# Refining a nanobody against a DNA ligase D phosphoesterase domain

The target is a DNA ligase D 3'-phosphoesterase domain-containing protein from Planctomycetota.

Target sequence: MNGNRFVVQEHTTPEGIHWDLMLERDGVLLTFRLEDEPAQSLGHTVRAVKIFDHPLRFLTYEGPVQKGTGNVRIADRGAYECRSQSEDLLALALDGIVLRGDFTLTRIEGDEWRFSAQNAHERG

The site includes a loop running from target F52 to P55, the helical R57 and F58, strand residues H11, T13 and R33, and a loop bearing Q66, K67 and T69. The binder is a 116-residue nanobody.

Starting design: EVQLVESGGGLVQAGGSLRLFCAASGFTVSDYYMAWLRQAPGKRREWVALIITDGETAYADSVKDRFTISRDNAKNTVSLQMNSLKPEDTAIYFCARIEDNKYTLWGQGTQVTVSS

A model of the two together, with the target as the first chain:
């Protein structure tokens, strides 16, 4: 059964904090590491990196990851709808607590992507 | 010394099967997320399979239901069972260790060639 849930995992490490946008698709979580706080995507383009898919447990998991070097918590969650997709674009309707509305993920080069609300201003 | 060593690559006919092994030394594989990646000629290296610390797995769409990643904690190895092989699976296969969603250690790679 295909779900349409998403989460944003906040990943705290000794070196800093990053966020992983995780979209349930085909029994795994399609994962993009966001290089800014998720809320920044509401007004500006956020850099993102496509990484390996994650197991579904991360839809609900909070706590340590790896052997004690990092910790995750859920910073946002909700339903999503993929309005369209291609190799280089995902058009998403997100219904989270923080991320709500229409967003895009757009590939720039390789695993480098951009994430923003539609009509968000791009940052230079 | 900390290292990963892949083995088990070779030539196989389309439709066949092959099992790759990744032996780790200097660290315990079950303490880390571990992955297989591959690089076909002229292509970017792409992620293939993941096993996380509790043993859950994830796969790239192109290999789902054909490839199985597994871990043997007693032998400190990770393996990749590859079934129903296609010529498109021809690549150098790499084992990698992951920390904080980044690849921090790589093996040398093992060549898999699938003939039609």
């Amino acid at each position: 059964m295909n779900g349409n849930r998403f989460v944003v995992q906040e990943h705290t490490t000794p070196e800093g904090i990053h966020w992983d946008l995780m979209l349930e698709r085909d029994g795994v979580l399609l994962t993009f590491r966001l290089e800014d706080e998720p809320a920044q995507s509401l007004g500006h383009t956020v850099r993102a990196v496509k990484i390996f898919d994650h197991p579904l447990r991360f839809l609900t998991y909070e706590g340590p990851v790896q052997k004690g070097t990092g910790n995750v918590r859920i910073a946002d969650r909700g339903a999503y709808e993929c309005r369209s997709q291609s190799e280089d674009l995902l058009a998403l309707a997100l219904d989270g607590i923080v991320l709500r509305g229409d967003f895009t993920l757009t590939r720039i080069e390789g695993d480098e992507w951009r994430f923003s609300a539609q009509n968000a201003h791009e940052r230079g | 010394e900390v290292q990963l060593v892949e083995s088990g690559g070779g030539l196989v006919q389309a439709g066949g099967s092959l099992r790759l092994f990744c032996a780790a030394s200097g660290f315990t594989v079950s303490d880390y997320y571990m992955a297989w990646l591959r690089q076909a000629p002229g292509k970017r290296r792409e992620w293939v399979a993941l096993i996380i610390t509790d043993g859950e797995t994830a796969y790239a769409d192109s290999v789902k239901d054909r490839f199985t990643i597994s871990r043997d904690n007693a032998k400190n190895t990770v393996s990749l069972q590859m079934n129903s092989l296609k010529p498109e699976d021809t690549a150098i296969y790499f084992c990698a260790r992951i920390e904080d969603n980044k690849y921090t250690l790589w093996g040398q790679g093992t060549q898999v060639t699938v003939s039609s």

Residues are numbered sequentially along each chain, not by an antibody scheme, and every change is in the binder. All structures and outcomes here come from computation, not experiment. The starting design serves as the first lead.

## 1. I52N/N101E

Binder I52, in CDR2, rests against target F58. Binder N101, in CDR3, hydrogen-bonds to target D20 and touches I51 and F52.

Predicted binding drops sharply with I52N/N101E, and the complex cannot be modelled reliably. A glutamate near target D20 may be repelled, though the two changes cannot be separated.

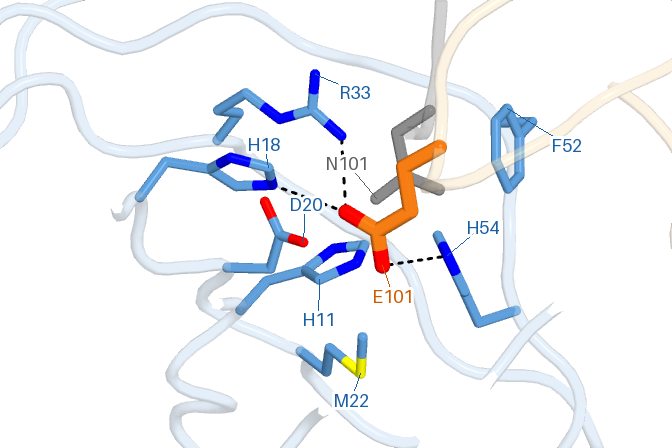
N101E near target D20, R33, F52 and H54, with the old side chain gray, the new one orange and target residues blue. Each close-up shows one of several predicted models, with close polar atoms joined by dashes; the text goes by what most predictions agree on, which may be fewer bonds.

## 2. L50S/T53H

In CDR2, L50 lies against target F52, while T53 only grazes target Q66.

The predicted affinity of L50S/T53H trails far behind that of the current lead. No dependable pose emerges. Serine is small and polar, so it plausibly leaves the target's F52 ring poorly covered.

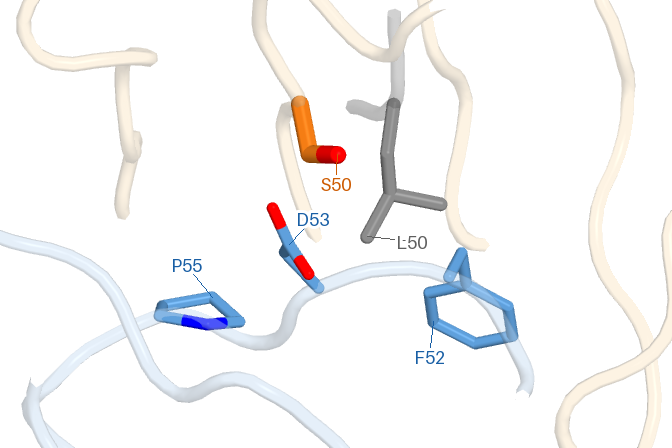
L50S beside target F52, D53 and P55.

## 3. D100N/K102R

In CDR3, D100 touches target H11 and T13. Binder K102 leans on target R33 despite their shared positive charge.

Modelled binding strength seems far higher for D100N/K102R, which becomes the current lead. Binder N100 adds a hydrogen bond to target H11 and a backbone one to Q66, and the backbone of binder N101 now bonds to target R33. Binder R102 behaves much as lysine did, so the neutral amide at 100 is the likelier contributor, although it is not tested alone.

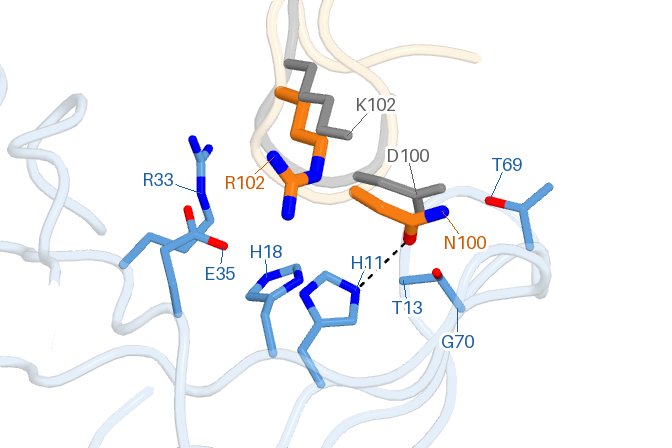
D100N/K102R among target H11, T13, R33 and T69.

## 4. N100E/R102D

Both positions turn acidic. Binder N100 bonds to target H11 and Q66, and R102 sits against target R33.

With N100E/R102D, computed binding goes down steeply. Yet binder D102 forms a salt bridge with target R33, and E100 adds hydrogen bonds to target T69 and the G70 backbone. These contacts do not explain the loss. One possibility is that stripping water from the carboxylates costs more than the new bonds repay.

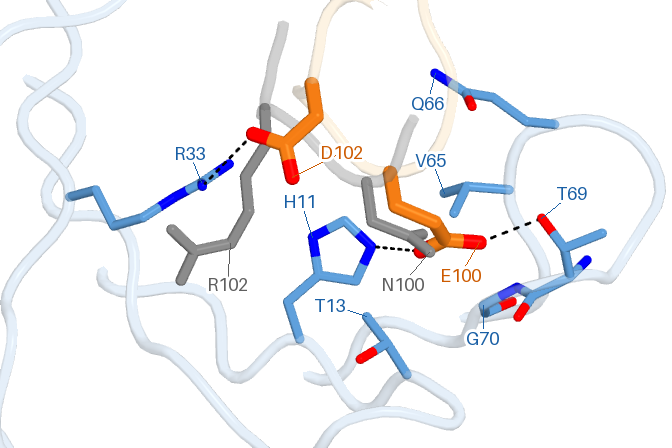
N100E/R102D with target H11, R33, T69 and G70.

## 5. Y33F

Binder Y33, in CDR1, touches target Q66. The change removes only its hydroxyl.

The predicted affinity of Y33F exceeds that of the current lead, and the mutant takes over. The ring now meets target F58 instead of Q66. Without a hydroxyl to satisfy, it probably settles more easily against this nonpolar neighbor.

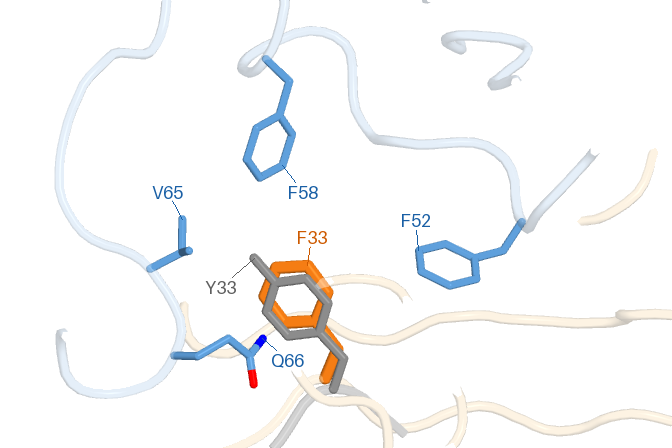
Y33F near target F52, F58 and Q66.

## 6. A58T/Y103R

Binder A58, in CDR2, contacts target D53. Binder Y103, in CDR3, lies against target F52.

Predicted binding strength is far lower for A58T/Y103R than for the current lead, and its placement is uncertain. Swapping an aromatic ring for a charge beside target F52 is a plausible cause, though the threonine's hydroxyl could also be unwelcome.

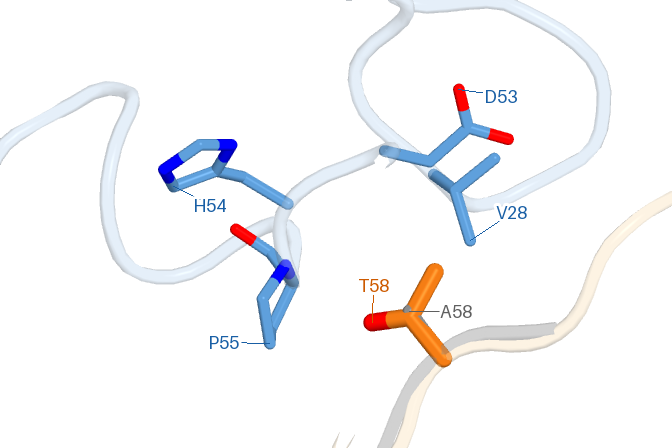
A58T, laid onto the earlier design's pose, with target V28, D53 and P55.

## 7. E56Y

Binder E56, in CDR2, rests on target P55 and R57 and forms a salt bridge with the arginine.

E56Y sends predicted binding sharply down. Tyrosine still touches both residues, but the salt bridge is gone. As this change stands alone, it is good evidence that the charge pairing matters here.

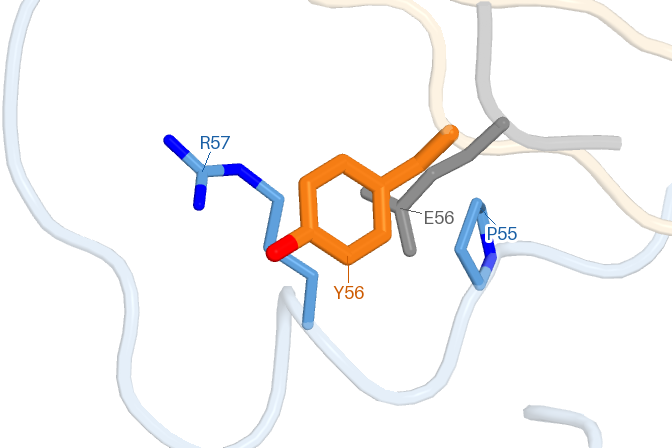
E56Y against target P55 and R57.

## 8. F33W/A58V

Both side chains grow while staying hydrophobic. Binder F33 touches target F58, and binder A58 touches target D53.

The computed affinity of F33W/A58V surpasses that of the current lead, so both changes are kept. The tryptophan spans target F52, H54 and F58, and the valine reaches target V28, D53 and P55. Binder E56 stops lying against target R57. Fuller coverage of this surface likely explains the gain, with each change's share unknown.

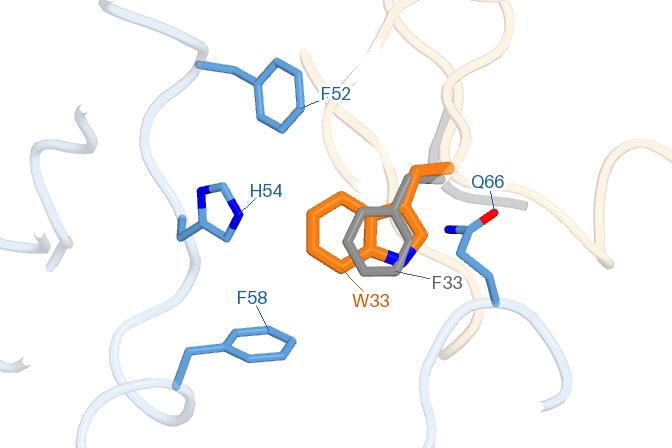
F33W among target F52, H54, F58 and Q66.

## 9. D31E

Binder D31, in CDR1, touches target K67 and forms a salt bridge with it.

Modelled binding strength for D31E seems about level with the current lead, which keeps D31. Glutamate preserves both interactions, suggesting that the flexible lysine accommodates either length of acid.

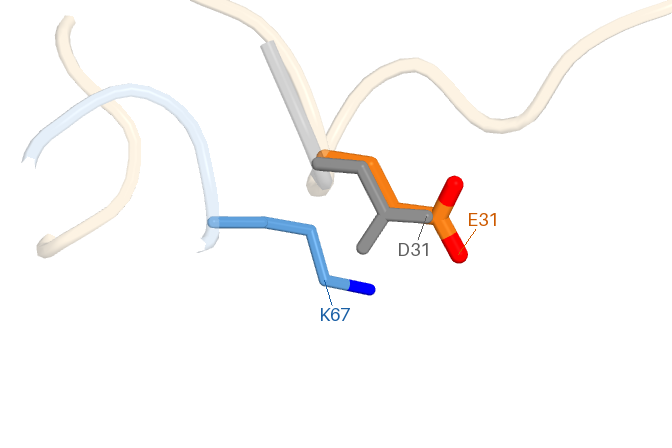
D31E next to target K67.

## 10. W33Y/V58E/I98M/N100D

Binder W33 covers target F52, H54 and F58, and binder V58 meets target V28, D53 and P55. In CDR3, I98 touches target F52, while N100 bonds to target H11.

Predicted binding falls a long way with these changes, and no trustworthy pose results. The mutant restores the starting residues at 33 and 100 and puts an acid near target D53. Any of these, or the methionine, could contribute.

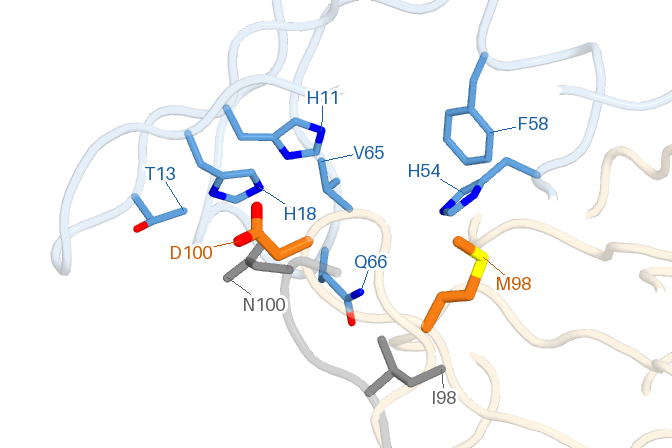
N100D/I98M with target H11, T13, F58 and Q66.

## 11. W33F/V58P/R102L/Y103Q

Binder W33 and Y103 both contact target F52. Binder V58 sits against target V28, D53 and P55, and R102 against target R33.

The expected affinity of this mutant lies far below that of the current lead, and its position on the target is unresolved. Less aromatic surface around target F52 may be responsible, and proline could distort the binder's strand at 58.

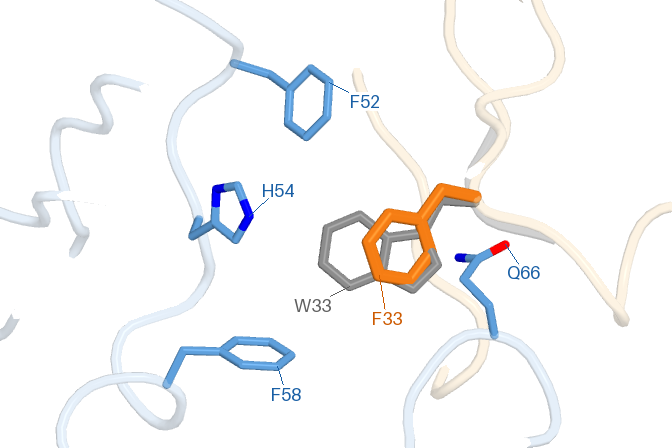
W33F, laid onto the earlier design's pose, near target F52, H54 and F58.

## 12. I52T/D54S/Y59L/N101G

In CDR2, I52 touches target F58, D54 forms a salt bridge with target R57, and Y59 brushes target D53. Binder N101 hydrogen-bonds to target D20, H54 and R33 and touches target I51 and F52.

Predicted binding strength is higher for this mutant, and it becomes the current lead. Binder T52, S54 and L59 only skim the target, and G101 retains just the backbone bond to target R33. Binder R102 also loosens from that arginine.

The gains lie elsewhere: binder Y32 reaches target Q66, binder W33 reaches target P55, and E56 again rests on target R57. Smaller side chains may let the binder seat better, but no single change can be credited.

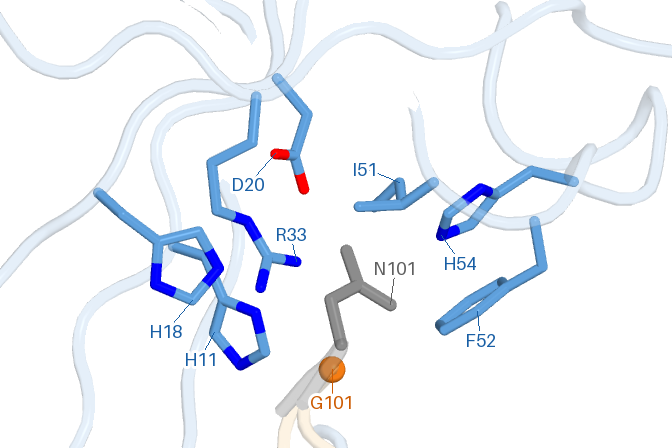
N101G with target D20, R33, I51, F52 and H54.

## 13. W33Y/V58E/G101P/R102E

Binder W33 and V58 flank the target's F52–P55 loop. The backbone of binder G101 bonds to target R33, which R102 only grazes.

Computed binding goes down heavily with this set, leaving no credible pose. Proline lacks a backbone NH and restricts the loop's shape, which could disrupt the bond to target R33. The smaller ring and added acids are also suspects.

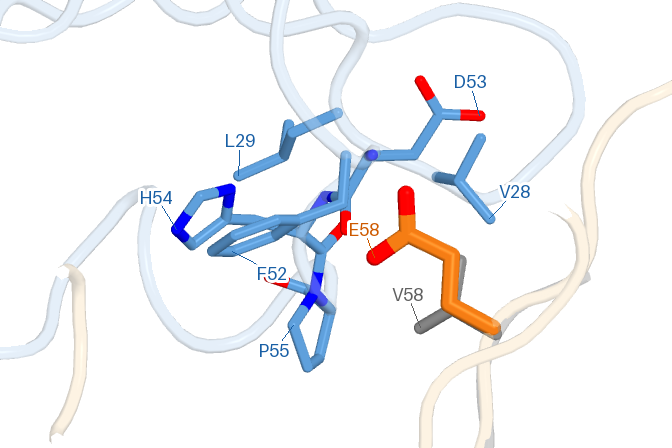
V58E, laid onto the earlier design's pose, beside target V28, D53 and P55.

## 14. R102M

Binder R102 makes only glancing contact with target R33.

The predicted affinity of R102M roughly equals that of the current lead, so arginine stays. Methionine is just as loosely engaged, suggesting that a positive charge here now neither helps nor hurts much.

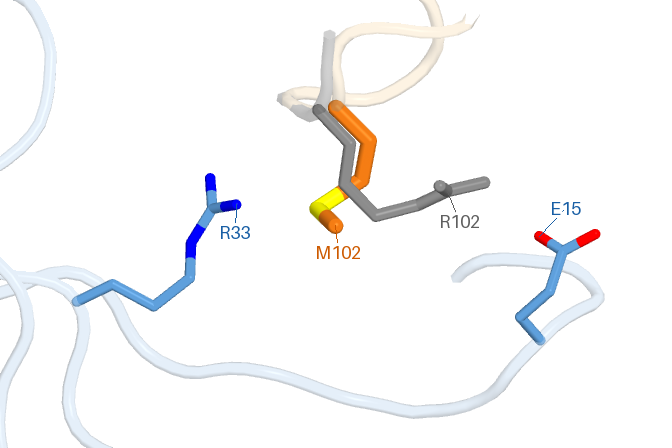
R102M near target E15 and R33.

## 15. D31T/L50N/N100R/R102S

Binder D31 pairs with target K67, and L50 touches target F52. Binder N100 bonds to target H11, Q66 and T69, while R102 skims target R33.

Modelled binding strength seems far lower than for the current lead, with no reliable placement. The lost salt bridge, a polar group against target F52 and a bulky arginine at 100 are all possible causes.

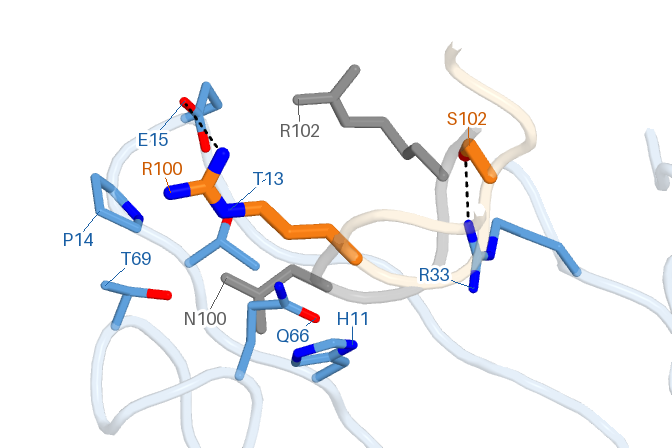
N100R/R102S among target H11, T13, R33 and Q66.

## 16. V58E/N100D

Binder V58 contacts target V28, D53 and P55, and N100 hydrogen-bonds to target H11, Q66 and T69.

Predicted binding declines steeply with V58E/N100D, and the pose is again uncertain. Glutamate would face the like charge of target D53, and aspartate cannot donate hydrogen bonds as asparagine's amide does. Either could account for the result.

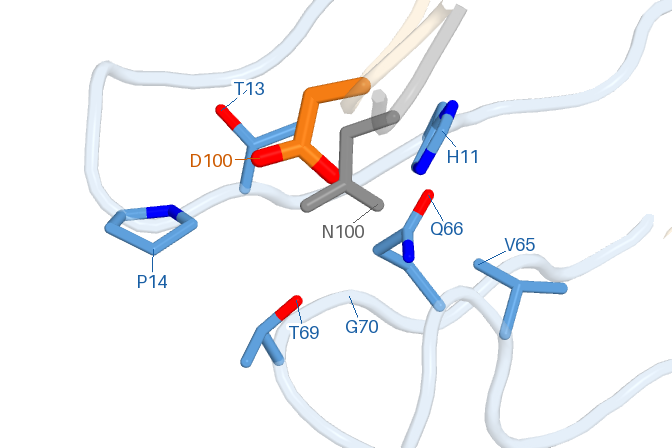
N100D, laid onto the earlier design's pose, with target H11, T13, Q66 and T69.

## 17. V58A/R102K

Both positions revert to their starting residues. Binder V58 fits against target V28, D53 and P55, whereas R102 hardly engages target R33.

The computed affinity of V58A/R102K falls well short of the current lead's. Alanine only brushes target V28 and D53, lysine skims target E15 and R33, and binder D31 and Y32 lose their hold on target Q66. Since position 102 tolerates methionine, losing the valine is the likelier cause, though it is not isolated.

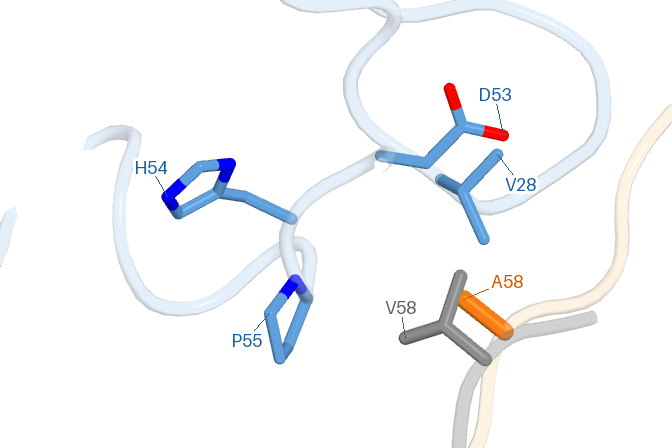
V58A beside target V28, D53 and P55.

## What this target wants from a binder

The best design is mutant 12, carrying Y33W/I52T/D54S/A58V/Y59L/D100N/N101G/K102R relative to the start. Its predicted binding is far stronger than the starting design's, and its interface is modelled with confidence.

Final design: EVQLVESGGGLVQAGGSLRLFCAASGFTVSDYWMAWLRQAPGKRREWVALITTSGETVLADSVKDRFTISRDNAKNTVSLQMNSLKPEDTAIYFCARIENGRYTLWGQGTQVTVSS

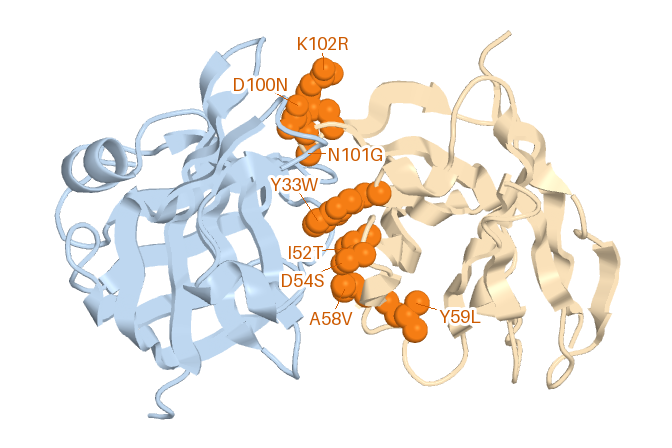
The final complex, with the target pale blue, the binder pale orange and side chains that differ from the start as orange spheres.

The predictions favor a hydrophobic core around target F52, formed by binder W33, W47, L50, I98 and Y103. At binder position 33, phenylalanine does better than tyrosine, and tryptophan reaches furthest across the site. At binder 58, they favor valine against target V28, D53 and P55.

Around this core, they favor an acid at binder 56 for target R57. Either aspartate or glutamate serves at binder 31, facing target K67. In CDR3, they favor neutral asparagine at 100 to bond with target H11, Q66 and T69. Small residues are accommodated at binder 52, 54 and 101, and position 102 accepts arginine or methionine.

The predictions argue against giving up the acid at binder 56. With less certainty, because these changes come in combinations, they also disfavor polar replacements at binder 50 and 103, acids at 58 and 100, and shrinking the valine at 58.